# Side-chain replacements in a minibinder against 7,8-dihydroneopterin aldolase

The target is 7,8-dihydroneopterin aldolase from Haliscomenobacter.

Target sequence: MTTIALEGMQFFANHGYYEEEQATNTYFIVDVYVQIGDKSMREVTIADDLTGTVNYEMIYEICKIEMKKTTRLIETLAQRIYNRLKLQFPFATKIEVRLSKKNPPLAGVVDRAYVHIG

Starting binder: SALLAAYAFFLYQYSEFLERYQAALRAIESGDYGGLDPTDLEIYAVLARLYEKQGREYERRLAEEERAQ

Modelled complex:
Amino acid sequence: MTTIALEGMQFFANHGYYEEEQATNTYFIVDVYVQIGDKSMREVTIADDLTGTVNYEMIYEICKIEMKKTTRLIETLAQRIYNRLKLQFPFATKIEVRLSKKNPPLAGVVDRAYVHIG
Amino acid sequence: SALLAAYAFFLYQYSEFLERYQAALRAIESGDYGGLDPTDLEIYAVLARLYEKQGREYERRLAEEERAQ
């Protein structure tokens, strides 16, 4: 079992539930994990090939395009990214998406709020 | 070869992608835009470019492997 990941993808965007949230941009972080199963496969061939076919550029571009569309609930946005990745890598045994909003609008100082799908 | 098998799997994935992209283009051509998300077309265009880039890389690697035999 092998996990291929692209962590810390940073986007400056305006997603949020309230109008005042959407009126200002803040930073969002996307983390993606793609798990490829079956340790019994010939490691050199399969690991090299599967790693080659889980293209980091495709993961990034999917996230980038989805992050452009202003969305009220970060859960909805993370689910859209997850659904795209499932379609793109149907051979993956598990896909995980974490979408974090930096400095959420709360009374106290909080570094981030996030949703994790998968 | 292992590389040839990897290329076959890549081509299968690319063909599955192309079916989705071609379906979207046919919907536009027939005037039926109902269900198309504007982001679908943007994603399809970027992914098509990336698939083509990766395909050229596989072909280059296969040519190198063939010459080494």
């Amino acid at each position: 079992m092998t996990t291929i990941a692209l962590e810390g993808m940073q986007f400056f965007a305006n997603h949020g539930y309230y109008e005042e949230e959407q009126a200002t941009n803040t930073y969002f972080i996307v983390d993606v994990y793609v798990q490829i199963g079956d340790k019994s496969m010939r490691e050199v061939t399969i690991a090299d090939d599967l790693t080659g076919t889980v293209n980091y550029e495709m993961i990034y571009e999917i996230c980038k395009i989805e992050m452009k569309k202003t969305t009220r609930l970060i859960e909805t946005l993370a689910q859209r990214i997850y659904n795209r990745l499932k379609l793109q890598f149907p051979f993956a045994t598990k896909i995980e998406v974490r979408l974090s909003k930096k400095n959420p609008p709360l009374a106290g100082v909080v570094d981030r709020a996030y949703v994790h799908i998968g | 070869s292992a590389l040839l098998a990897a290329y076959a799997f890549f081509l299968y994935q690319y063909s599955e992608f192309l079916e989705r992209y071609q379906a979207a283009l046919r919907a536009i051509e027939s005037g039926d835009y109902g269900g198309l998300d504007p982001t679908d077309l943007e994603i399809y265009a970027v992914l098509a470019r990336l698939y083509e880039k990766q395909g050229r890389e596989y072909e280059r690697r296969l040519a190198e492997e063939e010459r080494a035999q």

All structures and binding effects are predictions from modelled interfaces, not measurements.

## R20W and Y51S

With R20W and Y51S, the binder is predicted to bind far less tightly than the starting design, which remains the reference. Originally, R20 rests on target L87, while Y51 lies against target M58 and hydrogen-bonds to Q88. Serine has little of tyrosine's reach, but the variant cannot be placed reliably, and neither replacement can be singled out.

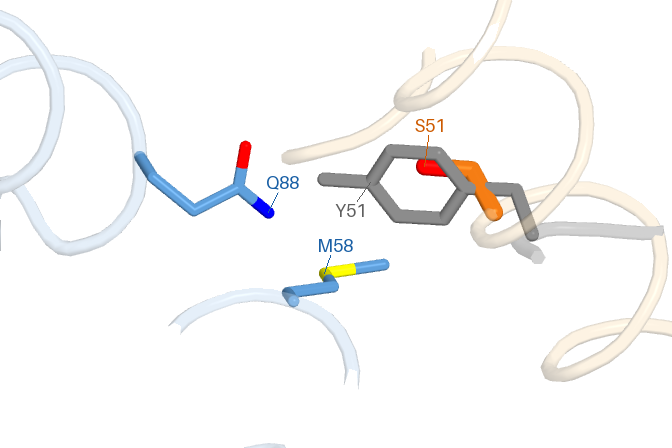
Y51S beside target M58 and Q88, with the old side chain gray, the new one orange and target residues blue. These views use one predicted model apiece and draw its polar contacts as dashes; only those that persist from model to model count as bonds in the text.

## I43E and L47D

Predicted binding after I43E and L47D is much worse, and the pair is dropped. In the binder's second helix, I43 touches target I65, E66 and R84, and L47 covers M58 and I62. No dependable arrangement emerges for the variant, plausibly because burying carboxylates against this largely nonpolar surface is costly.

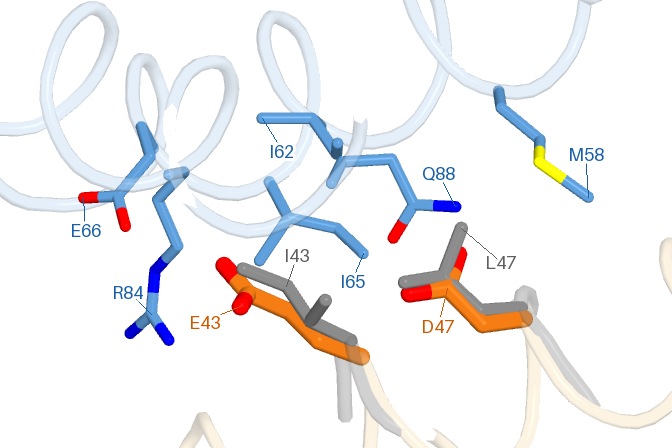
I43E and L47D overlaid on the earlier pose, with target M58, I62, I65, E66, R84 and Q88.

## R20N

Introduced into the reference, R20N loosens predicted binding and is not kept. Arginine extends from the first helix to target L87, whereas asparagine makes no lasting contact, suggesting that length matters here.

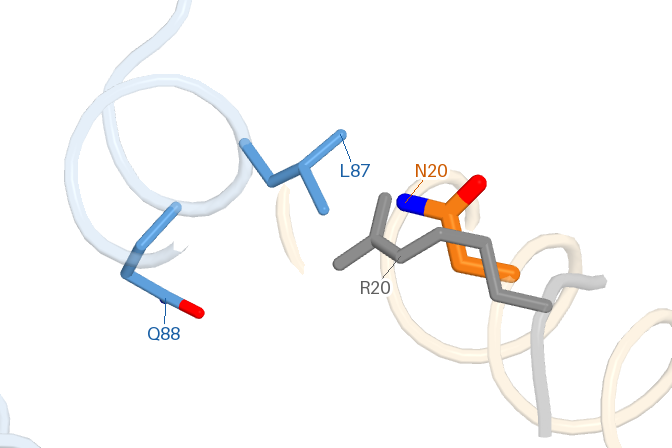
R20N with target L87 and Q88.

## E42A and Y51L

E42A with Y51L greatly reduces predicted binding and is discarded. Alanine cannot form E42's salt bridge to target K68 and offers less surface to I65, while leucine lacks the hydroxyl that Y51 presents to target Q88. Either loss could matter, but the variant's placement is too uncertain to tell.

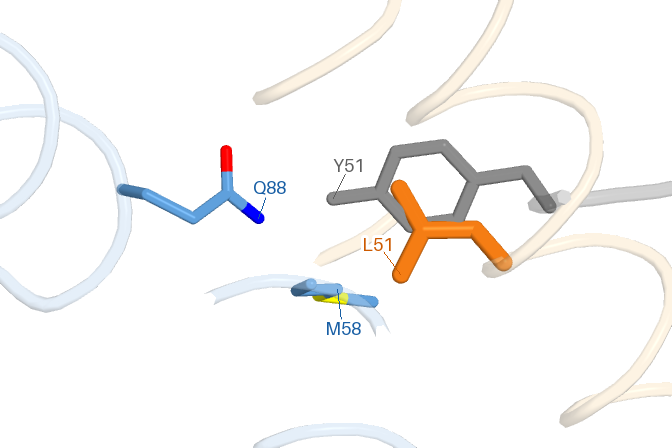
Y51L with target M58 and Q88.

## A5R and Y44D

With A5R and Y44D in place, the target is predicted to be engaged better, and this variant becomes the reference. Neither original residue has a persistent contact. Now R5 grazes target I46, and D44 forms a salt bridge with target R84, already a partner of binder D40. Binder I43 also gains target I62. The added charge pair is a plausible cause, although the replacements are not tested separately.

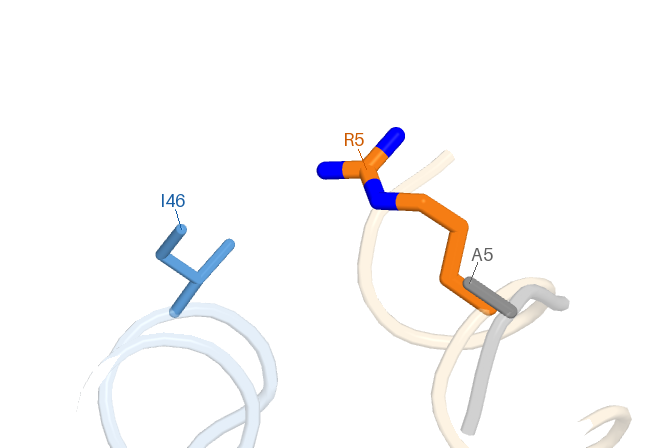
A5R with target I46.

## T39L and L50I

With T39L and L50I, predicted affinity falls, so the reference stands. Leucine 39 extends threonine's contact with target E66 to I65 and K69, and isoleucine 50 still meets target E57 and M58. However, binder D40 loses its salt bridge to target R84, and binder R20 leaves L87. Wider local contact may come at the expense of the fit elsewhere.

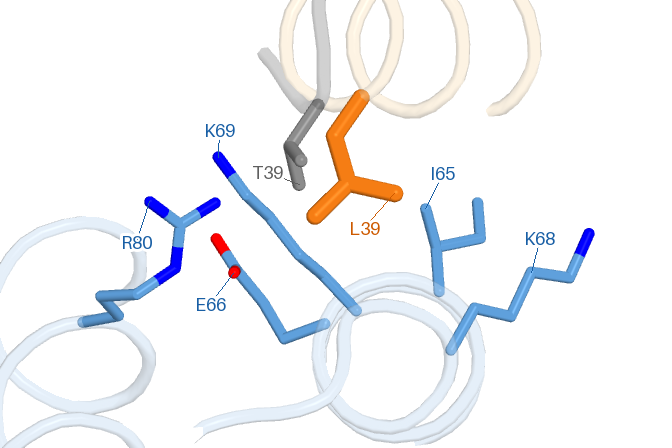
T39L with target I65, E66, K68, K69 and R80.

## L47A and Y58R

With L47A and Y58R, the binder is expected to bind far less tightly, and neither is retained. L47 spans target M58, I62 and Q88, but alanine reaches only M58. Arginine 58 trades tyrosine's hydrogen bond with target D49 for a salt bridge and adds a hydrogen bond to T51. These polar gains apparently cannot offset the thinner nonpolar contact, which also includes binder V46 leaving target I65 and Y51 leaving M58.

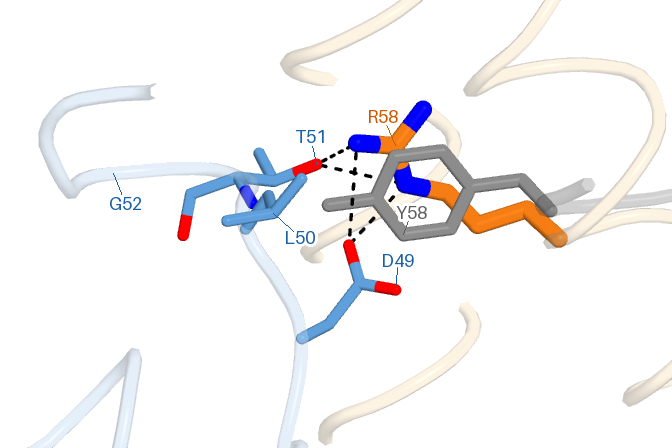
Y58R with target D49, L50, T51 and G52.

## A6S

Predicted binding improves with A6S, giving a new reference. Alanine only brushes target A47 and D49, whereas serine sits against D49 and hydrogen-bonds to its backbone. Binder R5 gains a salt bridge to D49, and binder F9 moves from target F91 onto D49 and L50. The small hydroxyl appears to anchor the first helix, outweighing the loss of binder Y58's hydrogen bond to D49.

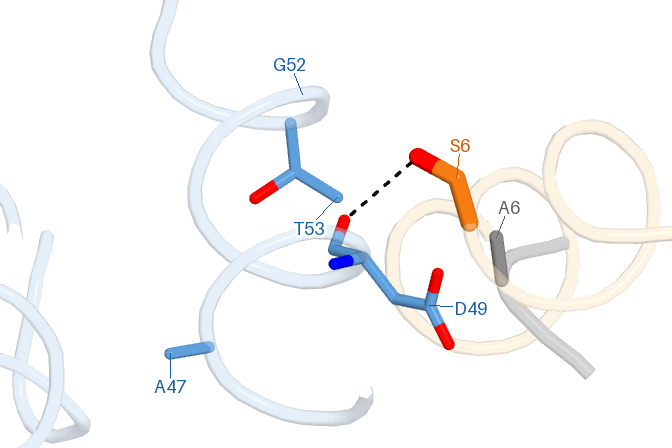
A6S with target A47, D49, G52 and T53.

## R5M and T39D

Together, R5M and T39D sharply loosen predicted binding and are set aside. Methionine gives up arginine's salt bridge to target D49 and finds no stable partner. Aspartate 39 puts a negative charge beside target E66, where threonine made a neutral contact. Lost attraction and added repulsion probably both contribute.

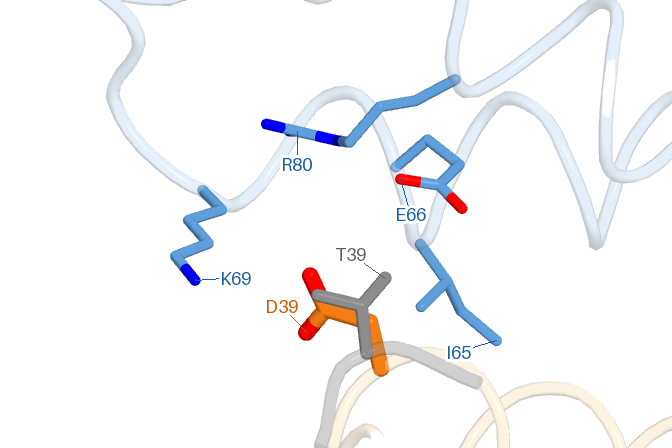
T39D with target I65, E66, K69 and R80.

## V46A

Binding after V46A is predicted to be reduced, so valine stays. It touches both target E61 and I65, while alanine retains only E61. Binder R5 and S6 also lose their salt bridge and backbone hydrogen bond to target D49, suggesting that a small gap under the second helix can unsettle the first.

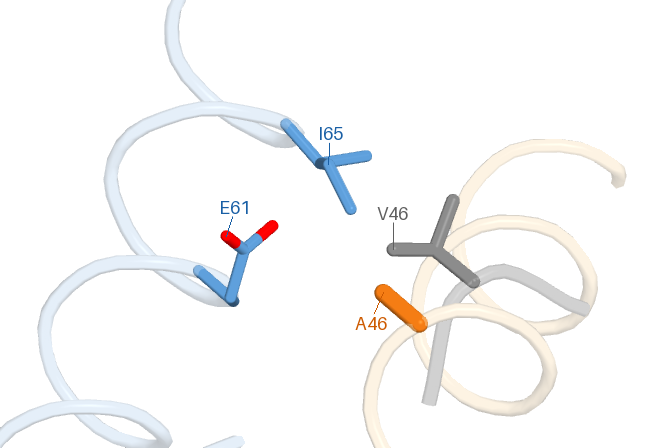
V46A with target E61 and I65.

## R5E

With R5E in place, modelled engagement of the target is worse, and arginine is kept. The charge reversal removes the salt bridge to target D49 and leaves glutamate near target E43. Binder S6 and F9 also leave D49, consistent with an acidic patch that disfavors another acid.

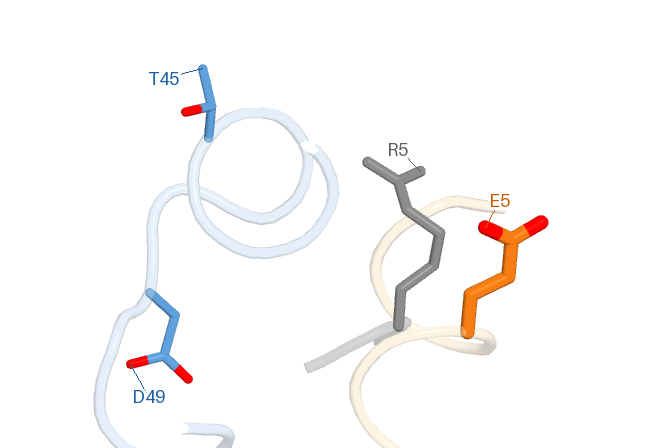
R5E with target T45 and D49.

## Q13N and K53R

With Q13N and K53R, expected affinity falls, and the reference is unchanged. Q13 hydrogen-bonds to target T53 and rests against F91, but the shorter asparagine only skims G52 and F91. Arginine 53 preserves lysine's salt bridge to target E57, making the lost reach at position 13 the likelier cause.

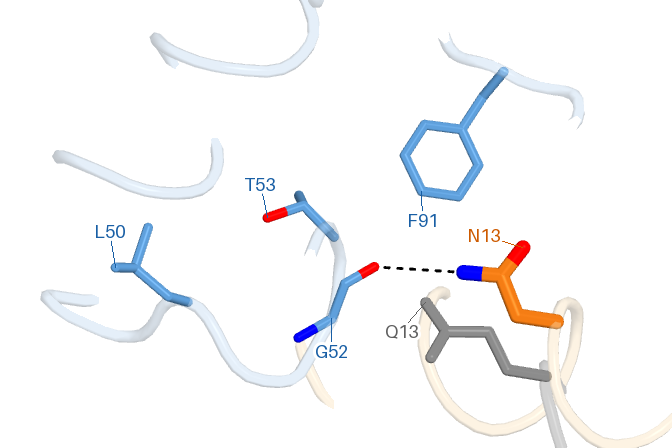
Q13N with target L50, G52, T53 and F91.

## I43T

With I43T, the binder is predicted to bind much less tightly, and isoleucine is retained. Of its target partners I62, I65, E66 and R84, threonine keeps only I65 and R84. The binder shifts, and its R5 and S6 lose their bonds to target D49. Threonine is branched like isoleucine but smaller and polar, so this site seems to need nonpolar bulk.

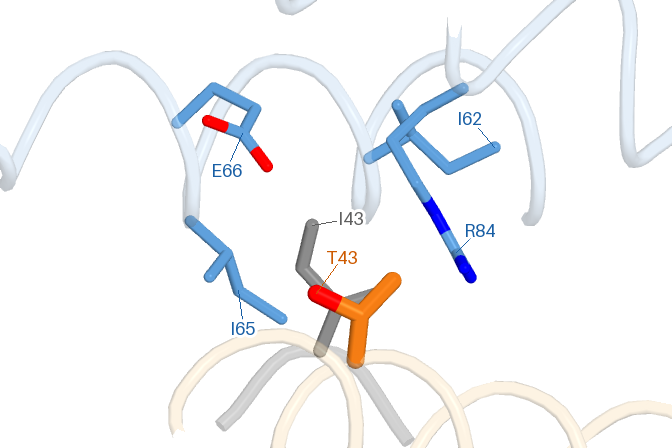
I43T with target I62, I65, E66 and R84.

## L50I

Predicted binding worsens with L50I alone, which is not adopted. Both isomers contact target E57, M58 and E61, so the local partners do not explain the result. Branching nearer the backbone may alter how the helix sits, since the distant salt bridge from binder R5 to target D49 disappears.

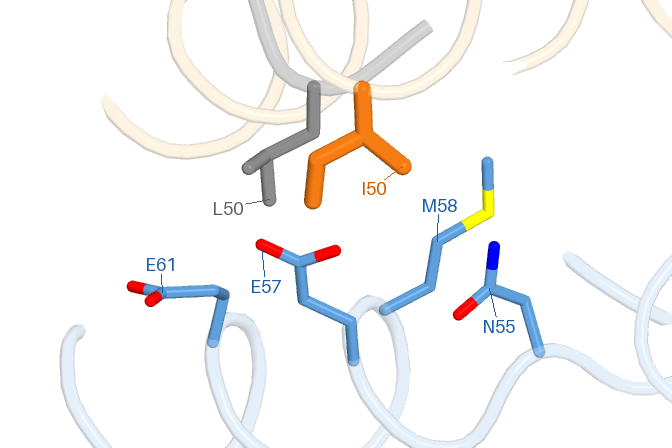
L50I with target N55, E57, M58 and E61.

## A2L

Added to the reference, A2L roughly preserves predicted binding and is not carried forward. Alanine only grazes target D49, while leucine lies against D48 and D49. A nonpolar side chain probably gains little from these charged neighbors.

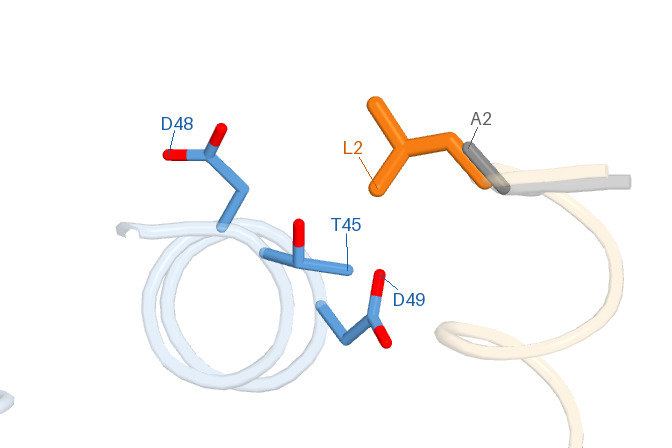
A2L with target T45, D48 and D49.

## K53R

Predicted binding after K53R alone is essentially unchanged, and lysine stays. Both residues form a salt bridge with target E57, although binder L50 loses E61 in the variant. This tolerance supports Q13N as the cause of the earlier pair's decline.

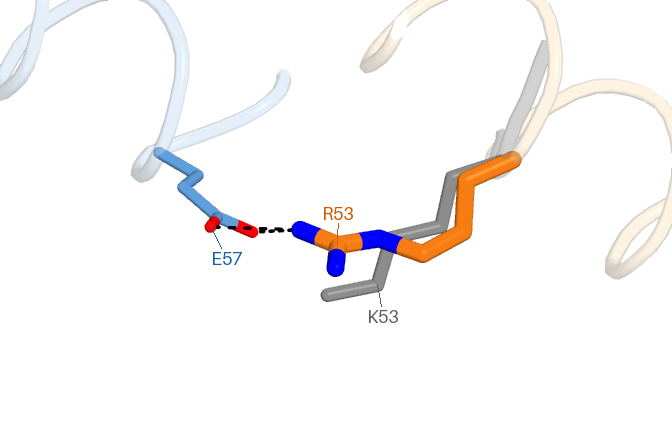
K53R with target E57.

## R5Q

With R5Q in place, the target is predicted to be engaged less well, and the replacement is rejected. Glutamine holds no consistent contact where arginine pairs with target D49, and binder S6 and F9 leave that residue too. Alongside the methionine and glutamate variants, this suggests that positive charge matters here more than a long or polar side chain alone.

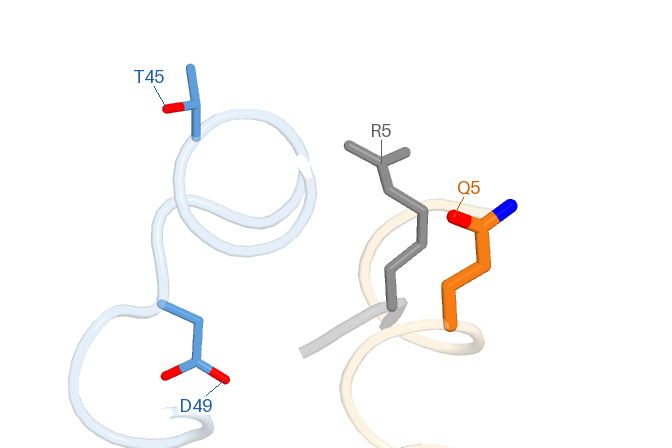
R5Q with target T45 and D49.

## Final design and the target's preferences

The best design carries A5R, A6S and Y44D. It is predicted to bind far better than the starting design, with a confidently modelled interface.

Final binder: SALLRSYAFFLYQYSEFLERYQAALRAIESGDYGGLDPTDLEIDAVLARLYEKQGREYERRLAEEERAQ

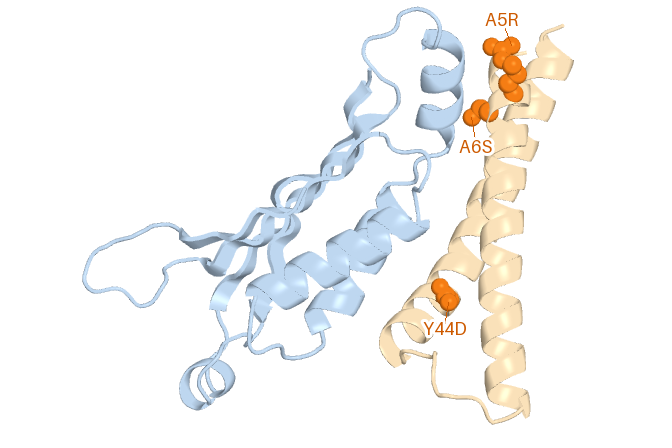
The final complex, with the target pale blue, the binder pale orange and side chains that differ from the start as orange spheres.

The predictions favor a nonpolar core of binder I43, V46, L47 and L50 over the target's helical surface around M58, I62 and I65. Single replacements support isoleucine at 43, valine at 46 and leucine at 50. The case for L47, and for Y51 reaching target Q88, rests on paired replacements.

In the binder's first helix, they favor arginine at 5 and a small hydrogen-bond donor at 6, both facing target D49. Long side chains appear useful at 13, toward target T53 and F91, and at 20, toward L87. Around the core, the favored design matches charges: binder D40 and D44 with target R84, D37 with R80, E42 with K68, and K53 with E57, where arginine serves equally well.

The predictions argue against shrinking the core or making it polar, removing the positive charge at binder position 5, and probably adding an acid at 39 beside target E66. Extra nonpolar bulk at binder position 2 brings no expected benefit.